Side-chain swaps in a nanobody against a Paenibacillus DUF4180 protein

The target was a DUF4180 domain-containing protein from Paenibacillus: MKENTKLNTQTVKNLIWNEMNGFYEVESTKQQTLEFEKHLDSIPVQDYALVIDATKLKTFKPEILPILEYAYGFYRRFKIVIIIEPEFVSAGIQLKRIAKKVPDCNVQFMKTEEEAKILLRQEGWNV

The starting nanobody, numbered sequentially along its chain, was: EVQLVESGGGVVQPGGSLRLSCVASRITFGIFKIAWYRQTPGNQRDWLATIRMFRPPEYADSVKGRFTVSRDNAKNTVYLQMNSLRPEDTALYYCRDLFLDYWGQGTLVTVSS

The two are predicted to dock like this:
């Protein structure tokens, strides 16, 4: 997401923690997505966990959906992918609908940040 | 259950042209990132070209200027247009979905007089 993709102030090895909040413009969402995908070419993604904090995500334009679906395609490169569910039910439904399109989708949805951290600790991340 | 099917292969003289098709079926996920490869007996598959949504196509140096990829989203089809064919282009040609890591079965191209 363009606006709040910054990880917390503490570096955690092989972990990317992006925040997804507010409404996104179509062109900026596309550019951020492509930049993120390009960044993955420079790291050993198969050893990485990805967390998308979508708790503040609201509804978005239909034109955003193909961009999100595209992103789910390259999310398959990660060892673990967690989306922390939006408070807005309609946004959460859309994210889960996209996940159903992806064969053998590796995205796991969690209700809270703490649930995400529990799973990551079980898998060996120092969070 | 994505299935990729290549077609359009055949026998052609040097300097000729062929257009290959890669049709995706049973797809609920979009066709976002598709690559073409070719293989001769006893060798690894060589990458030729990649077409993806939102970016220009990319080509291997060996085919740049002679081969063109394109897509028809309404038909769930990606094409490989091959021009100025040479005997060394003789190979089994495959398409691959790079997000889902699915391969087609291949279509044979033979370039000979």
């Amino acid at each position: 997401m363009k606006e709040n993709t910054k990880l917390n102030t503490q570096t955690v090895k092989n972990l990317i923690w992006n925040e997804m909040n507010g409404f996104y413009e179509v062109e900026s969402t596309k550019q951020q997505t492509l930049e993120f995908e390009k960044h993955l070419d420079s790291i050993p993604v198969q050893d990485y966990a990805l967390v998308i904090d979508a708790t503040k995500l609201k509804t978005f334009k239909p034109e955003i959906l193909p961009i999100l679906e595209y992103a789910y395609g390259f999310y398959r490169r990660f060892k673990i992918v967690i989306i922390i569910e939006p408070e807005f039910v309609s946004a959460g439904i859309q994210l889960k609908r996209i996940a159903k399109k992806v064969p053998d989708c590796n995205v796991q949805f969690m209700k809270t940040e703490e649930e995400a951290k529990i799973l990551l600790r079980q898998e060996g991340w120092n969070v | 259950e994505v299935q990729l099917v290549e077609s359009g292969g055949g026998v052609v003289q040097p300097g000729g042209s062929l257009r290959l098709s890669c049709v995706a079926s049973r797809i609920t996920f979009g066709i976002f990132k598709i690559a073409w490869y070719r293989q001769t007996p006893g060798n690894q598959r060589d990458w030729l070209a990649t077409i993806r949504m939102f970016r220009p196509p990319e080509y291997a140096d060996s085919v740049k200027g002679r081969f063109t990829v394109s897509r028809d989203n309404a038909k769930n089809t990606v094409y490989l247009q091959m021009n100025s064919l040479r005997p060394e282009d003789t190979a089994l040609y495959y398409c691959r979905d790079l997000f889902l890591d699915y391969w087609g079965q291949g279509t044979l191209v033979t370039v000979s007089s």

All structures and binding outcomes described here were computed predictions, and none was measured experimentally.

The first variant, R55->Q + F99->L, ranked higher than the starting nanobody. In CDR2, Q55 still lay against target L34 but lacked the arginine's hydrogen bond to that backbone. In CDR3, L99 kept the hydrophobic contact with target Y70 and F74 while giving up G73 and a backbone hydrogen bond to R76. Elsewhere, binder F32 and F54 reached target P66 and binder V2 reached target P103, although CDR1 lost its hydrogen bonds to target K101. Neither swap could be credited alone, and both entered the working design.

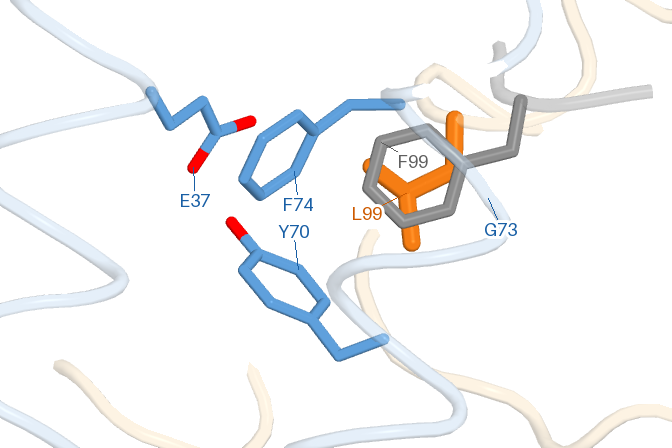
F99->L is shown with the old side chain gray, the new one orange, and target E37, Y70, G73 and F74 blue. Only one of the repeated predictions is pictured each time, with dashes for its possible hydrogen bonds; the text goes by what most predictions agree on, which may be fewer bonds.

T28->G + F29->Y, in CDR1, was predicted to be deleterious. Position 28 only grazed target E69 and K101 with either residue. Y29 retained most of the phenylalanine's contacts and hydrogen-bonded to the backbone of target E69, but no longer touched G73. The added bond was apparently not enough to make the pair favorable.

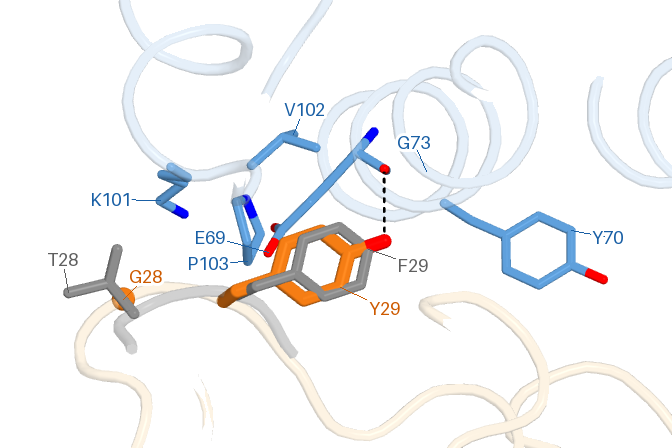
T28->G + F29->Y is shown with target E69, Y70, G73, K101, V102 and P103.

The CDR3 swap L100->Y was expected to enhance affinity. Leucine had rested on target R76 and P103, and tyrosine extended this contact to G73 and V102, though without the backbone hydrogen bond to R76. The broad ring probably covered this patch between helix and loop more fully. Binder T28 also regained its hydrogen bond to the target K101 backbone, while binder F29 withdrew from target E69 and K101, and binder V2 from target P103. Y100 was carried forward.

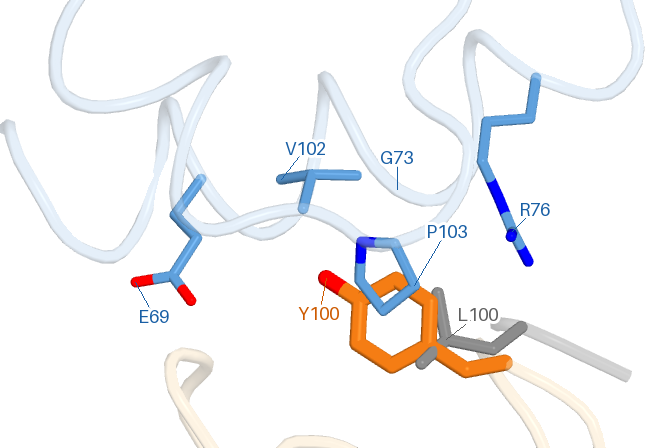
L100->Y is shown beside target E69, G73, R76, V102 and P103.

Y100->F ranked far lower than the working design. Phenylalanine met the same target residues, G73, R76, V102 and P103, so the contacts did not explain the drop. The two side chains differ only by a hydroxyl, which suggested that this group mattered even without an evident hydrogen bond to the target.

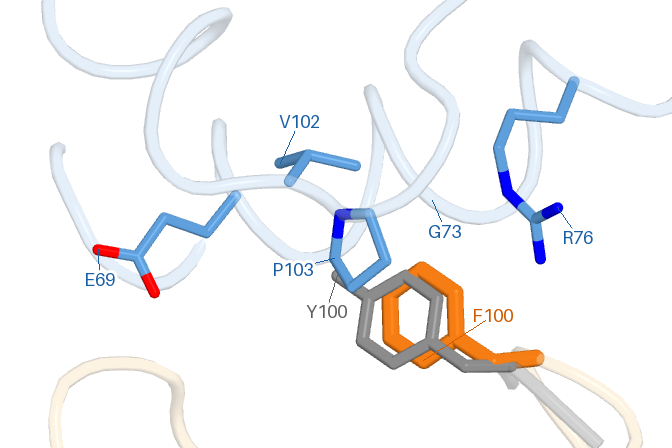
Y100->F is shown beside target E69, G73, R76, V102 and P103.

For T28->Q + F32->H in CDR1, the predicted effect was strongly negative. T28 had bonded to the target K101 backbone, and F32 had lain across target P66, E69 and Y70. The model could not place this variant reliably, so its new contacts were unknown. Either the longer glutamine or the more polar histidine ring might have been responsible.

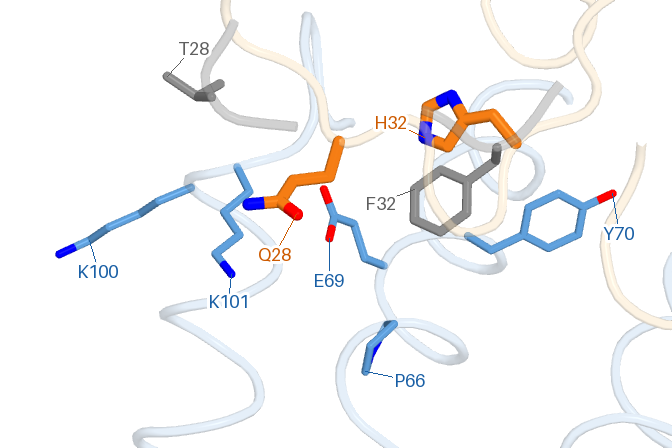
T28->Q + F32->H is shown with target P66, E69, Y70, K100 and K101.

T28->G alone was expected to reduce affinity sharply. Threonine had sat against target K101 and hydrogen-bonded to its backbone, whereas glycine only brushed K101 and E69. Removing the side chain probably released an anchor for CDR1 and may also have made the loop more flexible.

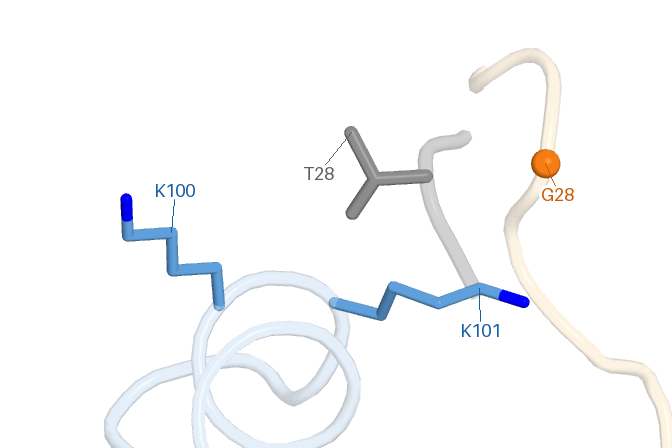
T28->G is shown near target K100 and K101.

With F32->L, the nanobody was much less likely to bind, by the model. No dependable arrangement of the complex emerged. Because leucine is also hydrophobic, the result suggested that the surface formed by target P66, E69 and Y70 called for the size or flat face of the phenyl ring.

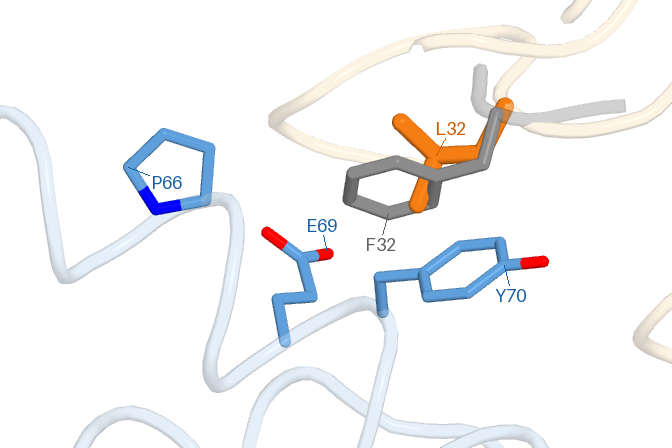
F32->L is shown against target P66, E69 and Y70.

F32->L + Y100->D was predicted to be strongly deleterious, and its binding geometry was uncertain. Aspartate might in principle have paired with target R76, but it offered little to replace the tyrosine ring over G73, V102 and P103. Since F32->L had already fared badly alone, the aspartate's share could not be judged.

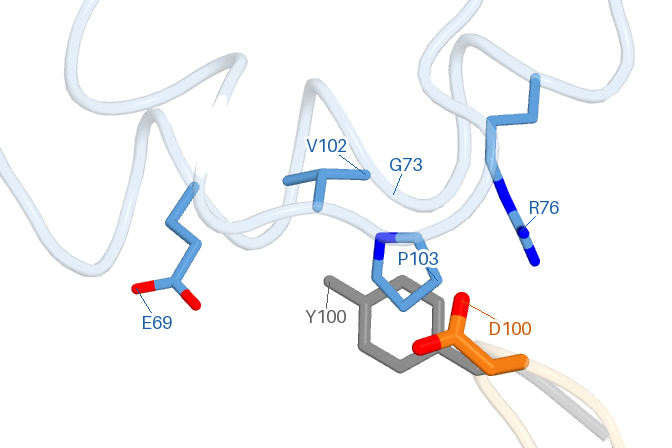
Y100->D is shown with target E69, G73, R76, V102 and P103, with the variant laid onto the earlier design's pose.

F54->L + Y102->S, spanning CDR2 and CDR3, ranked far lower. Binder F54 had occupied a largely hydrophobic site among target K30, L34, P66, I67 and Y70, while binder Y102 had scarcely reached target P103. The variant had no trustworthy placement. The earlier contacts made the loss of F54 the likelier cause, although this pair could not establish that.

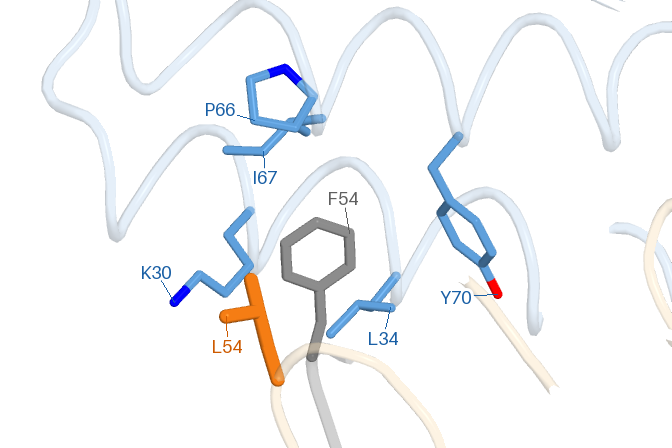
F54->L is shown with target K30, L34, P66, I67 and Y70, with the variant superimposed on the earlier design's pose.

The predicted effect of Y100->Q was strongly negative. The model did not settle on a complex, leaving only the tyrosine's former contacts with target G73, R76, V102 and P103 as a guide. Taken with Y100->F, this suggested that neither a polar group nor a ring sufficed by itself.

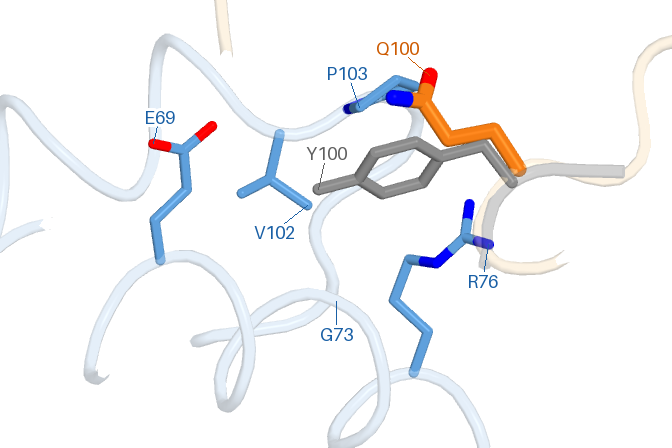
Y100->Q is shown with target E69, G73, R76, V102 and P103, with the variant laid onto the earlier design's pose.

T28->G + L99->K was expected to reduce affinity greatly. In the working design, L99 lay against target Y70, G73 and F74, and its backbone hydrogen-bonded to R76. The new contacts could not be assigned with confidence. A charged lysine would plausibly be costly to bury against those aromatic rings, but T28->G alone could have accounted for the result.

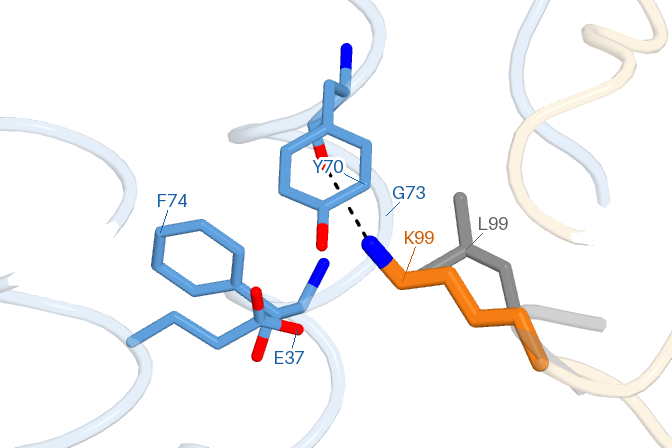
L99->K is shown near target E37, Y70, G73 and F74.

F54->Y ranked lower than the working design. The tyrosine in CDR2 kept contact with target K30 and I67 but lost L34, P66 and Y70. Its hydroxyl may have been difficult to accommodate in this mostly nonpolar site, displacing the ring.

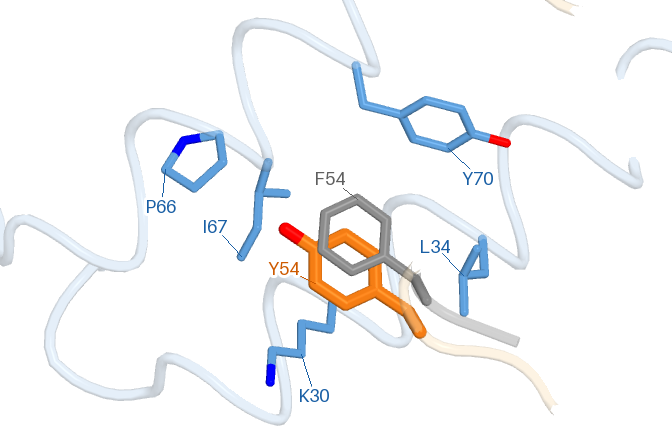
F54->Y is shown among target K30, L34, P66, I67 and Y70.

L99->V was predicted to be highly deleterious, and the nanobody's position on the target became uncertain. Valine preserves hydrophobic character but is shorter and branches closer to the backbone. It may have failed to reach target Y70 and F74, or altered the shape of CDR3.

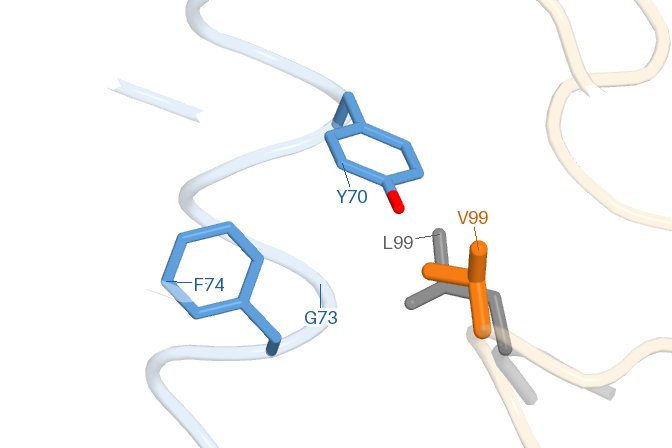
L99->V is shown beside target Y70, G73 and F74.

F29->D made binding much less likely, by the model. Phenylalanine had rested on target P103, whereas aspartate formed a salt bridge with target K101 and came close to the like-charged E69. Binder V2 gained contact with target P103, but binder T28 lost its hold on target K101, and the binder G30 backbone lost its hydrogen bond to target E69. Repulsion and the disturbance of CDR1 probably outweighed the new ion pair.

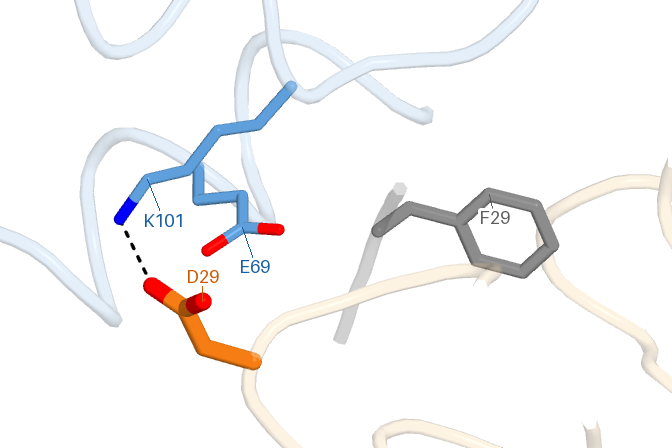
F29->D is shown with target E69 and K101, with the old binder laid onto the new pose.

I31->L, in CDR1, was predicted to be beneficial. Neither residue made a persistent contact with the target, so the interface offered no direct explanation. The change in branching may have helped the loop position neighboring binder residues G30 and F32. L31 joined the working design.

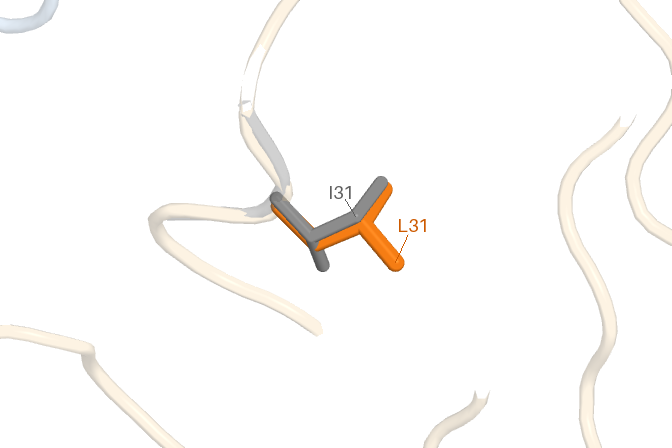
I31->L is shown with no target residue close enough to be drawn.

G30->S + Y100->N ranked far lower. S30 kept the backbone hydrogen bond to target E69 and added another bond to the same residue. N100 hydrogen-bonded to target R76 but gave up the tyrosine's packing over G73, R76, V102 and P103, and binder T28 detached from target K101. The new polar bonds apparently did not repay these losses, although the two swaps were not separated.

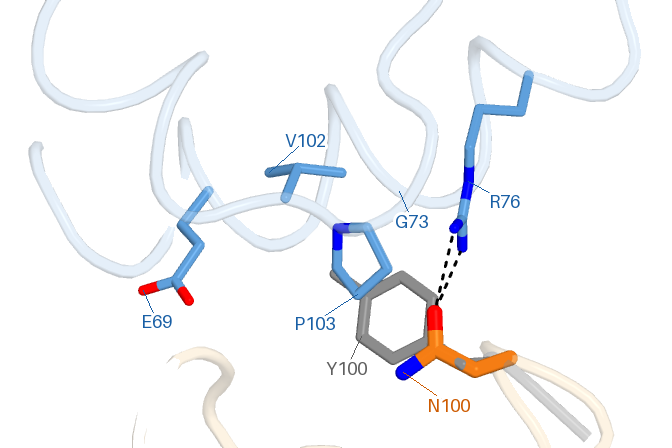
Y100->N is shown beside target E69, G73, R76, V102 and P103.

For F29->L + F32->K, the predicted effect was strongly negative. L29 still touched target P103, while K32 stayed against target E69 and Y70, formed a salt bridge with E69 and left P66. As with F29->D, a new ion pair came with the loss of the hydrogen bonds from binder T28 and G30 to target K101 and E69, suggesting a poorly seated CDR1.

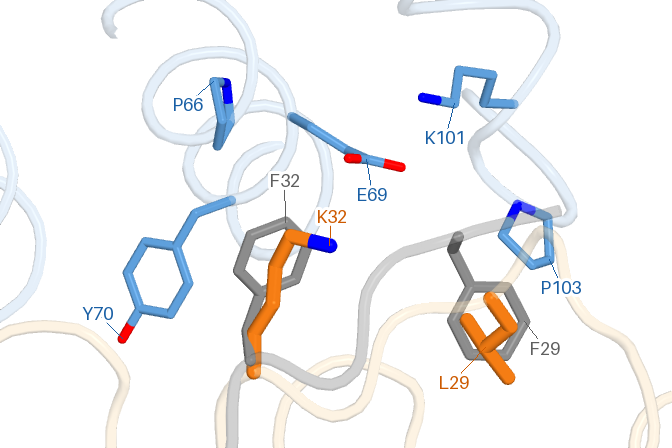
F29->L + F32->K is shown with target P66, E69, Y70, K101 and P103.

F54->L on its own was expected to reduce affinity markedly. Leucine kept target K30 and Y70 and picked up L34, but lost P66 and I67, which binder M53 now touched instead. Binder Y102 gained contact with target P103, while binder T28 again parted from target K101. The smaller side chain seemed to shift contacts well beyond CDR2, and could by itself have explained the earlier result with Y102->S.

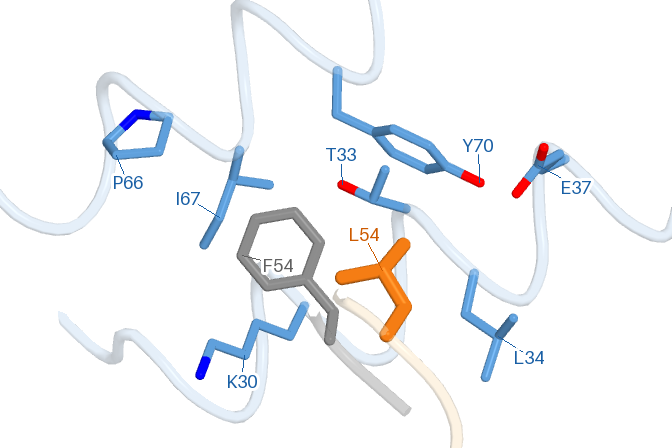
F54->L is shown among target K30, T33, L34, E37, P66, I67 and Y70.

The best design overall carried I31->L + R55->Q + F99->L + L100->Y, ranked far higher than the starting nanobody and had a confidently predicted interface. Its sequence was: EVQLVESGGGVVQPGGSLRLSCVASRITFGLFKIAWYRQTPGNQRDWLATIRMFQPPEYADSVKGRFTVSRDNAKNTVYLQMNSLRPEDTALYYCRDLLYDYWGQGTLVTVSS

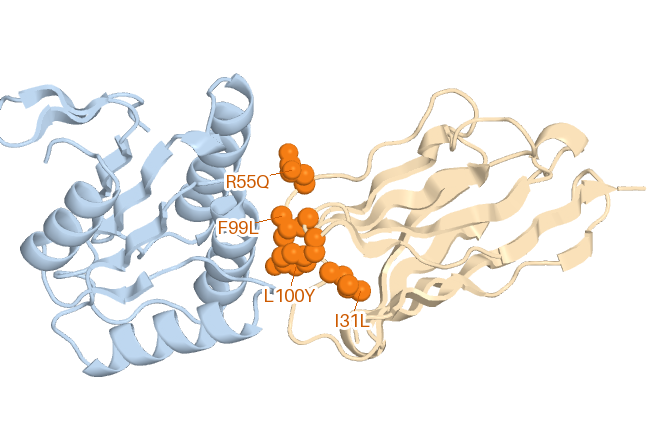
The whole final complex is shown with the target pale blue, the binder pale orange and the side chains that differ from the start as orange spheres.

Taken together, the predictions favored closely fitted aromatic and hydrophobic side chains around target Y70. Phenylalanine was preferred at binder position 32, against target P66, E69 and Y70, and at position 54, among target K30, P66, I67 and Y70. In CDR3, leucine suited position 99, facing target Y70, G73 and F74, and tyrosine suited position 100, covering target G73, R76, V102 and P103.

Around this core, the favored binder kept T28 and G30 hydrogen-bonded to target K101 and E69, respectively, with F29 on target P103 and leucine at the noncontacting position 31. Binder Q55 lay on target L34 and binder K33 paired with target E37, although neither was tested in isolation. The predictions argued against removing the threonine side chain at 28, shortening the leucine at 99, and trading the interface rings for aliphatic, polar or charged residues, even when a new hydrogen bond or salt bridge resulted. They also distinguished between similar rings, favoring a hydroxyl at binder position 100 and its absence at 54.